Q: Rabphilin-3A presents a surface where positively charged side chains lie among hydrophobic ones and exposed loop backbone. How can a 72-residue minibinder cover the greasy parts without leaving charges and hydrogen-bonding groups unpaired?

The target sequence: GSEANSYDSDQATTLGALEFSLLYDQDNSNLQCTIIRAKGLKPMDSNGLADPYVKLHLLPGASKSNKLRTKTLRNTRNPVWNETLQYHGITEEDMQRKTLRISVCDEDKFGHNEFIGETRFSLKKLKANQRKNFNICLERVI

The starting binder: MTIEELLEAGEYEVDLWVLHYEDRGMPLEKSVLKAVEKVVRSFAKENGMSKELERRLLRESLRQTRKNWFRN

A: Each step tests a few binder mutations against the best design so far. The structures and the changes in binding all come from computed interfaces, and none is measured. The starting binder has no reliably modelled position on the target.

Q: What happens with Glu11Asn and Asp23Arg in the first helix, plus Gly25Asn in the following loop?

A: Predicted affinity decreases, so the starting design stays. The mutations remove negative charge and add positive, which may suit a basic surface poorly, but neither design docks reliably enough to tell.

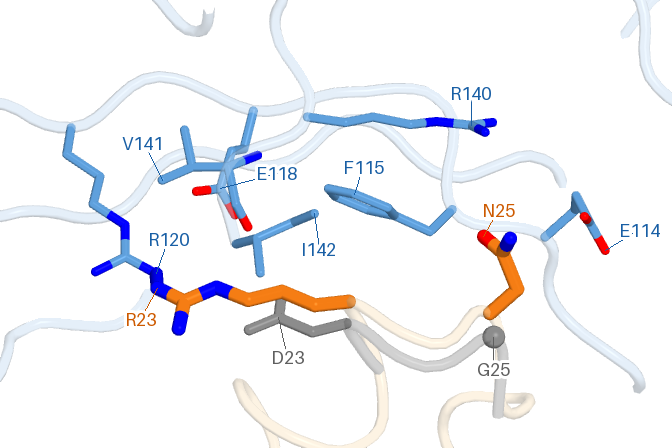
Asp23Arg and Gly25Asn near target Glu114, Phe115 and Arg120, with the old binder overlaid on the new pose; old side chains are gray, new ones orange and target residues blue. Each close-up shows one of several predicted models, with close polar atoms joined by dashes; the text follows the consensus of the predictions, so the two can differ.

Q: And Leu16Met with Asp23Glu, both in the first helix?

A: Predicted affinity is essentially unchanged, and neither is kept. Both preserve the side chain's general character, and the binder's placement remains uncertain.

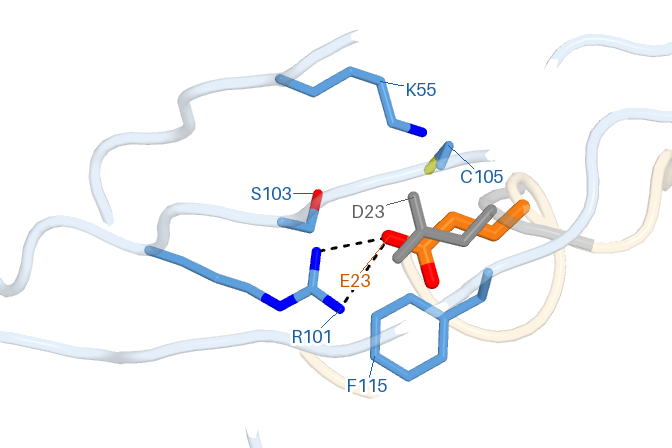
Asp23Glu with target Lys55, Arg101, Ser103, Cys105 and Phe115.

Q: What about Leu16Arg and Asp23Asn?

A: This pair underperforms in silico and is dropped. A hydrophobic side chain becomes charged and an acid becomes neutral, but there are still no trustworthy contacts to explain the result.

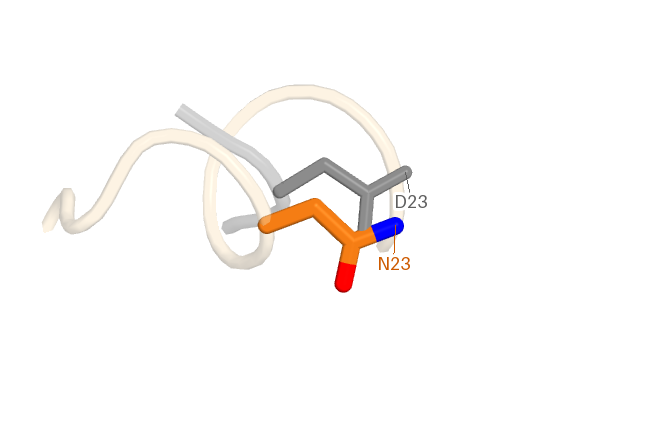
Asp23Asn, with the old binder overlaid on the new pose and no target residue close enough to draw.

Q: How do Arg41Tyr and Glu46Lys in the second helix fare?

A: Predicted affinity increases, making this the best design so far. The binder now takes a credible position on the target, although neither new residue makes a consistent contact. The effect may be indirect, perhaps through how the helices sit together.

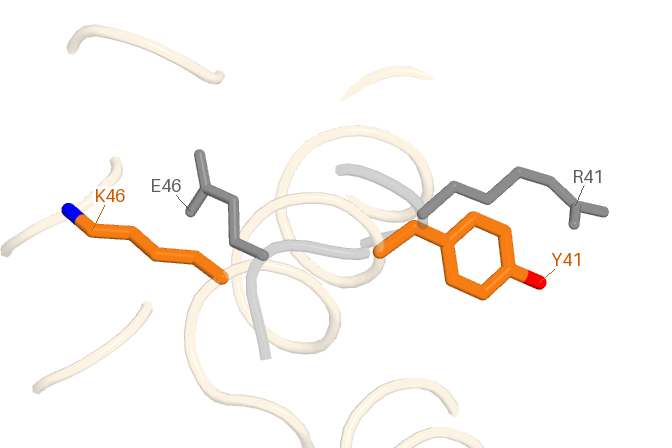
Arg41Tyr and Glu46Lys, with no target residue close enough to draw.

Q: What follows from Glu11Leu, with Arg71Glu in the binder's tail?

A: The step is computed to be strongly favorable, and both are carried forward. Glu11 packs against target Pro60 and hydrogen-bonds to the Gly61 backbone, whereas Leu11 only grazes Pro60. Position 71 has no lasting contact before or after. The new contacts appear in the third helix, where binder Trp69 settles against target His57 and Ala62 and forms a backbone hydrogen bond with Lys64. That seating may explain the gain, though neither mutation can be credited alone.

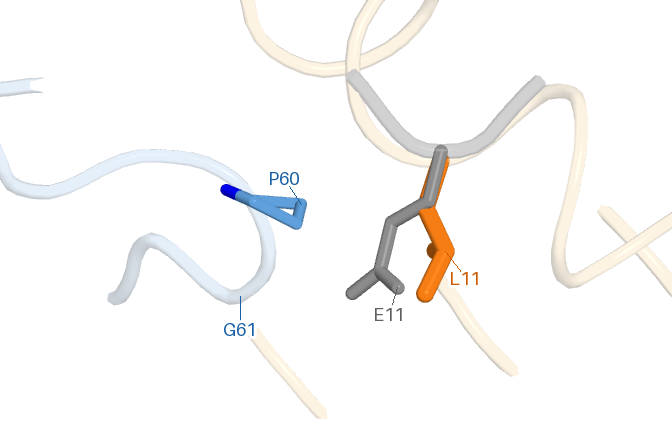
Glu11Leu with target Pro60 and Gly61.

Q: Next, Leu28Glu in the loop and Lys38Ile in the second helix?

A: Predicted affinity decreases sharply, and both are discarded. Glu28 keeps the leucine's packing against target Lys64 and adds a salt bridge, while position 38 stays out of the interface. However, binder Tyr12 loses its hydrogen bond to target Arg120, and Trp69 loses its packing on His57 and its backbone bond to Lys64. The new ion pair apparently cannot offset those losses.

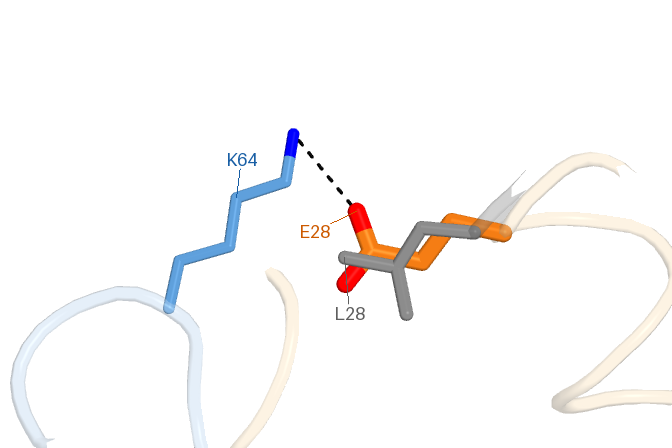
Leu28Glu with target Lys64.

Q: What do Trp17Leu, Glu22Gln and Trp69Ala do?

A: The variant underperforms badly in silico and is rejected. Binder Trp17 rests on target Ile142, Glu22 brushes Lys55 and Asn113, and Trp69 covers His57, Ala62 and Ser63. After the mutations there is no dependable docking. Losing the broad indole rings is a plausible cause, but the individual effects cannot be separated.

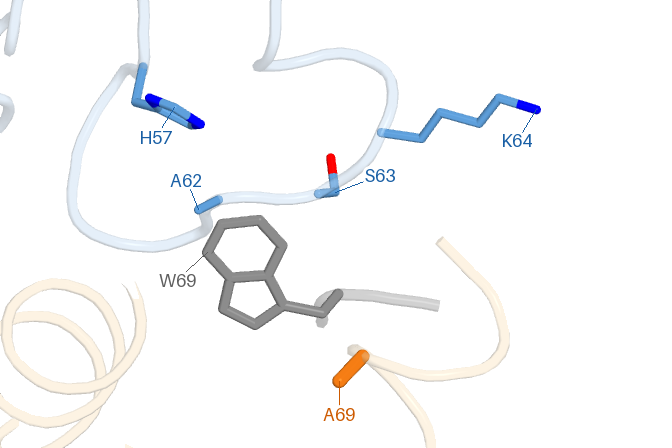
Trp69Ala with target His57, Ala62, Ser63 and Lys64.

Q: And Ile3Pro at the start of the first helix, with Pro27Leu in the loop?

A: Predicted affinity holds about level, and the best design so far stands. Neither position engages the target before or after. Proline is often tolerated in a helix's first turn, where the missing backbone NH matters little.

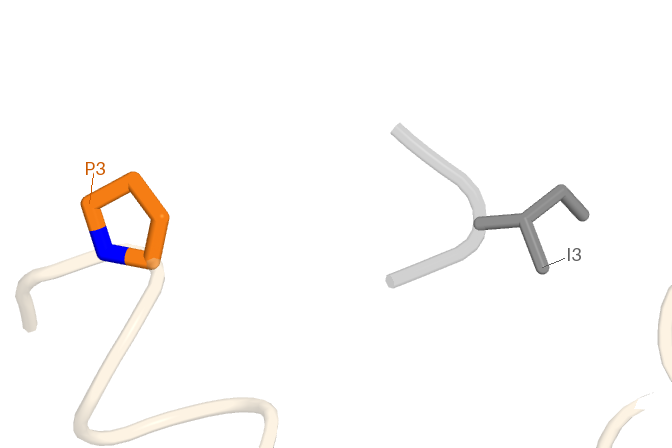
Ile3Pro, with the old binder overlaid on the new pose and no target residue close enough to draw.

Q: What about Asp15Val and His20Ile in the first helix?

A: These are computed to be highly unfavorable and are not kept. Binder Asp15 packs on target Leu59 and hydrogen-bonds to the backbone of Gly61 and Ala62, while His20 leans on Ile142. The variant has no reliable placement. Valine cannot supply those hydrogen bonds, and both replacements are beta-branched, which helices tend to accommodate less well.

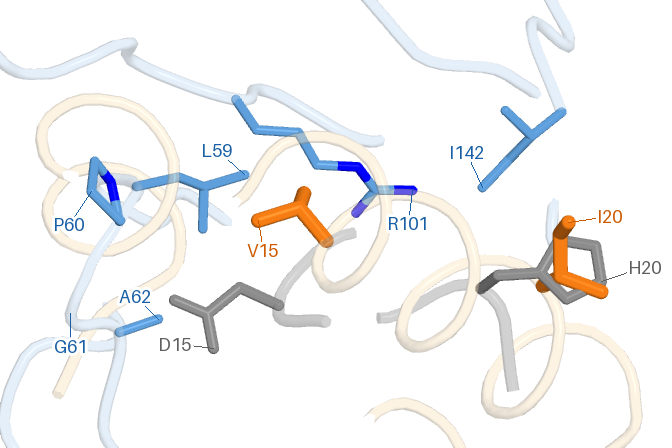
Asp15Val and His20Ile overlaid on the earlier pose, with target Leu59, Gly61, Ala62 and Ile142.

Q: How does Tyr12Leu with Gly25Glu compare?

A: Predicted affinity decreases, so neither stays. Leu12 retains the tyrosine's packing on target Leu59 and Pro60, but loses Thr99 and the hydrogen bond to Arg120. Binder Gly25 only skims target Asn113, whereas Glu25 brings a like charge near Glu114. Binder Leu28 and Trp69 also lose packing. Either mutation could contribute.

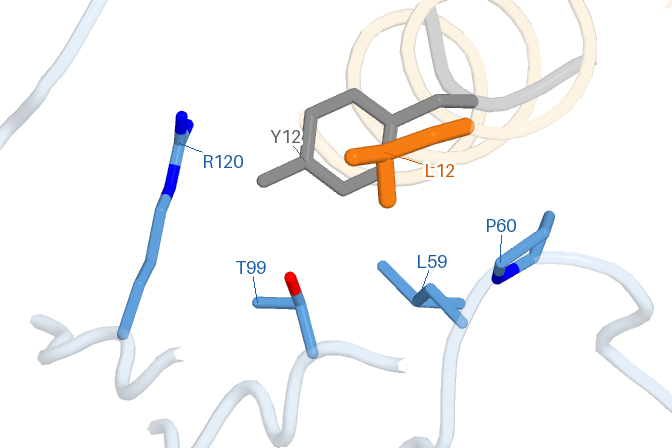
Tyr12Leu with target Leu59, Pro60, Thr99 and Arg120.

Q: Suppose Leu11Glu restores the original residue, alongside Glu52Lys in the third helix?

A: A large decrease in predicted affinity rules the pair out, and the docking becomes uncertain. Binder Leu11 has only a glancing contact with target Pro60, and Glu52 has no regular partner. An earlier design docks with Glu11, so the contacts do not explain this result.

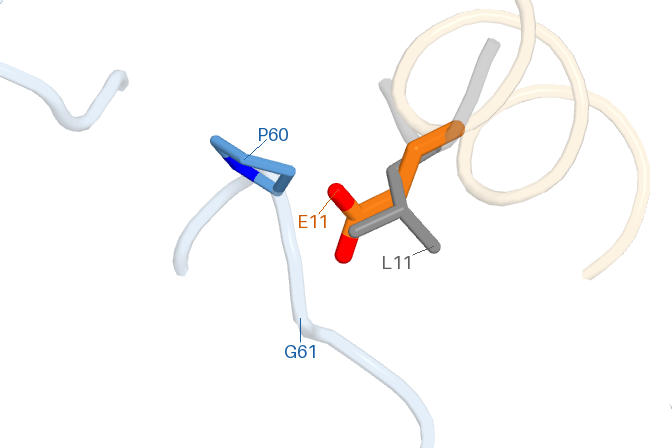
Leu11Glu with target Pro60 and Gly61.

Q: What comes of Arg24Lys in the first helix and Asn68Leu in the third?

A: In silico the variant underperforms by a wide margin and is set aside. Binder Arg24 packs on target Phe115, and Asn68 lightly touches the Gly61 to Ser63 loop; the variant has no settled position. Lysine keeps the charge but lacks the flat guanidinium that can lie against a ring, and leucine offers loop backbone no polar partner. Either could matter.

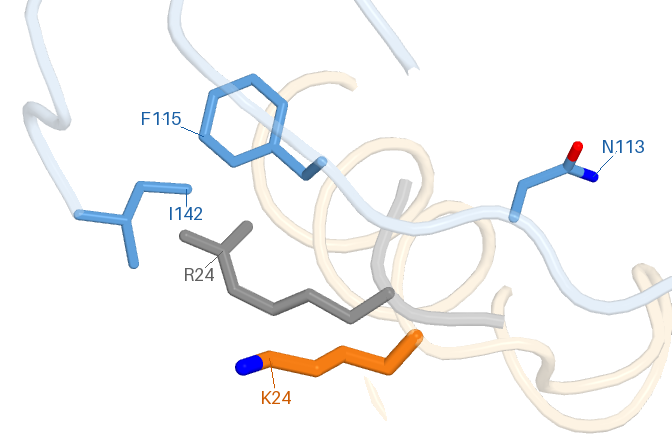
Arg24Lys with target Asn113, Phe115 and Ile142.

Q: And Asp23Gln with Asn68Glu?

A: Predicted affinity decreases steeply, and both are dropped. Binder Asp23 forms salt bridges with target Lys55 and Arg101 and packs on Phe115, while Asn68 sits at the loop's edge. The variant cannot be placed with confidence. Neutral glutamine cannot replace those ion pairs, a likely cause, though Glu68 may share the blame.

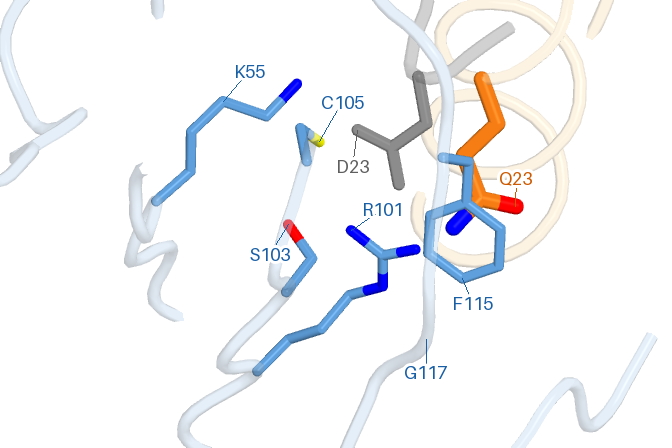
Asp23Gln overlaid on the earlier pose, with target Lys55, Arg101, Ser103 and Phe115.

Q: What about Ala9Lys, Ala35Arg and Gln64Phe, one in each helix?

A: The combination outperforms in silico and becomes the best design so far. None of these positions holds a contact before or after. Elsewhere, binder Glu22 gains salt bridges with target Lys55 and Lys67, and Asp23 gains a hydrogen bond to Ser103. Binder Leu28 leaves target Lys64, and Trp69 loses its backbone bond there. A shift in seating seems to improve the charge pairing, but no single mutation is isolated.

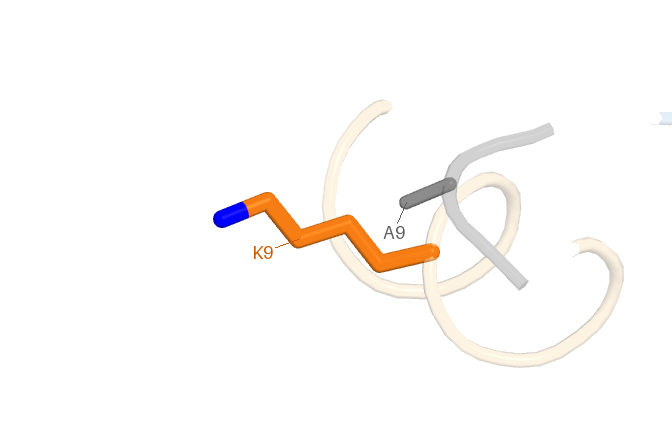
Ala9Lys, with the old binder overlaid on the new pose and no target residue close enough to draw.

Q: How do Glu8Lys and Arg24Gln, at opposite ends of the first helix, fare?

A: They are computed to be very unfavorable and are left behind. Binder Glu8 packs on target Pro60 and forms a salt bridge with Arg97; Lys8 instead puts positive charge beside that arginine. Gln24 merely grazes target Asn113 and Phe115, where Arg24 packs on the ring. Binder Tyr12 and Asp15 also lose hydrogen bonds to target Arg120 and Ala62, suggesting a loosening along the helix.

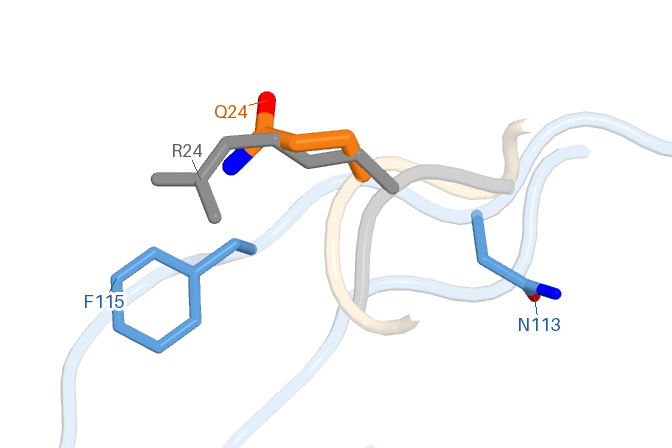
Arg24Gln with target Asn113 and Phe115.

Q: What happens with Tyr12Phe and Asp23Asn?

A: Predicted affinity decreases greatly, so neither is adopted. Phe12 still packs on target Leu59 and Thr99, and adds Pro60, but has no hydroxyl for Arg120. Asn23 keeps target Phe115 while losing the Lys55 and Arg101 salt bridges, the Ser103 hydrogen bond and the Cys105 packing. With shapes nearly preserved, the lost polar chemistry is the likely cause.

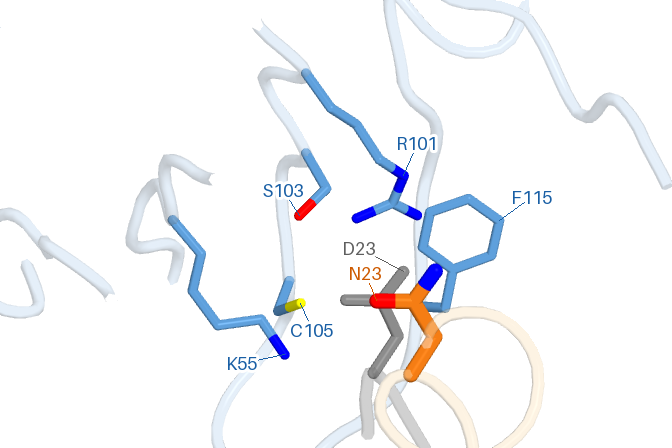
Asp23Asn with target Lys55, Arg101, Ser103, Cys105 and Phe115.

Q: And Glu8Ala, Leu11Phe and Tyr12Asp?

A: This set underperforms heavily in silico and is rejected. None of the new residues holds onto the target, so the Arg97 salt bridge, the Arg120 hydrogen bond and the tyrosine's packing all vanish. Binder Asp15 loses its bonds to the target loop, and Leu16 trades target Leu59 for Val141. This end of the helix appears to slip away.

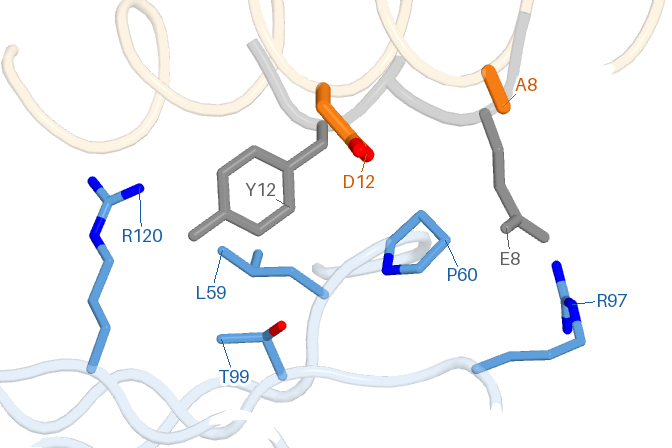
Tyr12Asp and Glu8Ala with target Leu59, Pro60, Arg97, Thr99 and Arg120.

Q: What about Asp23Glu with Arg24Tyr?

A: The pair is computed to be markedly unfavorable and is not kept. Glu23 retains target Arg101, Ser103 and Phe115 but loses Lys55 and Cys105. Tyr24 packs on Phe115 as the arginine does, while binder Leu19 loses contact with target Arg101. The longer acid may fit less well once the binder is seated, though the tyrosine could contribute.

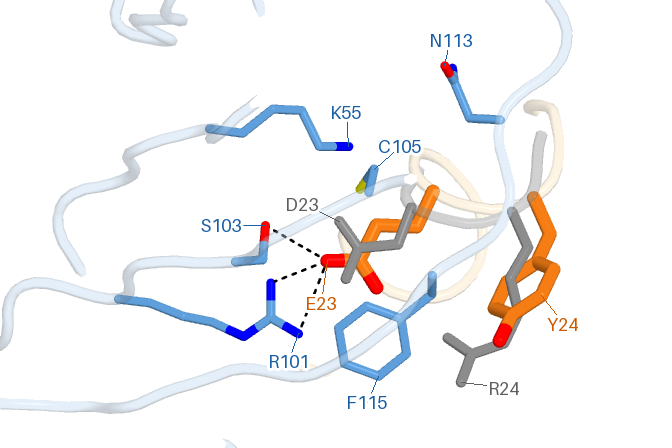
Asp23Glu and Arg24Tyr with target Lys55, Arg101, Ser103, Cys105 and Phe115.

Q: Which design is best overall?

A: The one carrying Ala9Lys, Glu11Leu, Ala35Arg, Arg41Tyr, Glu46Lys, Gln64Phe and Arg71Glu. Its predicted affinity is far above the starting design's, and its interface is confidently modelled. The main contacts all come from original residues, so the mutations probably help present them.

Its sequence: MTIEELLEKGLYEVDLWVLHYEDRGMPLEKSVLKRVEKVVYSFAKKNGMSKELERRLLRESLRFTRKNWFEN

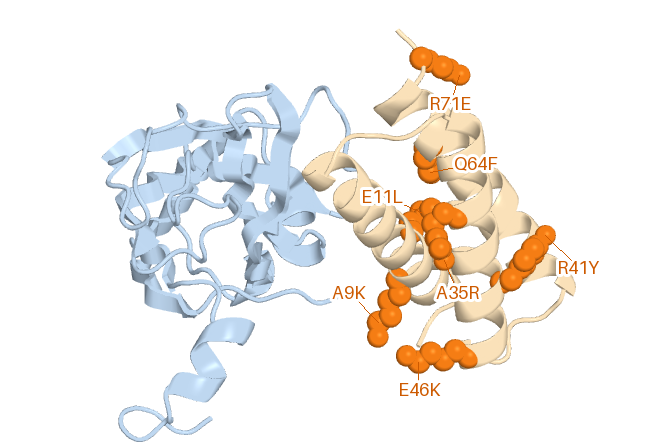
The whole final complex, with the target pale blue, the binder pale orange and side chains that differ from the start as orange spheres.

Q: What does this target want from a binder?

A: The predictions favor a helix that offers acids to the target's basic residues: Glu8 for Arg97, Glu22 for Lys55 and Lys67, and a short Asp23 for Lys55 and Arg101. Binder Asp15 pairs with the target's Gly61 and Ala62 backbone, and Tyr12 combines a ring for Leu59 with a hydroxyl for Arg120.

They also favor hydrophobic or flat side chains between those polar contacts: binder Leu16 and Leu19 on target Leu59, Trp17 and His20 on Ile142, and Arg24 on Phe115. From the third helix, polar Asn68 and bulky Trp69 hold the target's Ala62 to Lys64 loop.

Because the mutations come in groups, the warnings are inferences. The predictions argue against neutralizing or reversing the interface acids, lengthening Asp23, removing the Tyr12 hydroxyl, shrinking the tryptophans, or placing like charges beside target Arg97 and Glu114.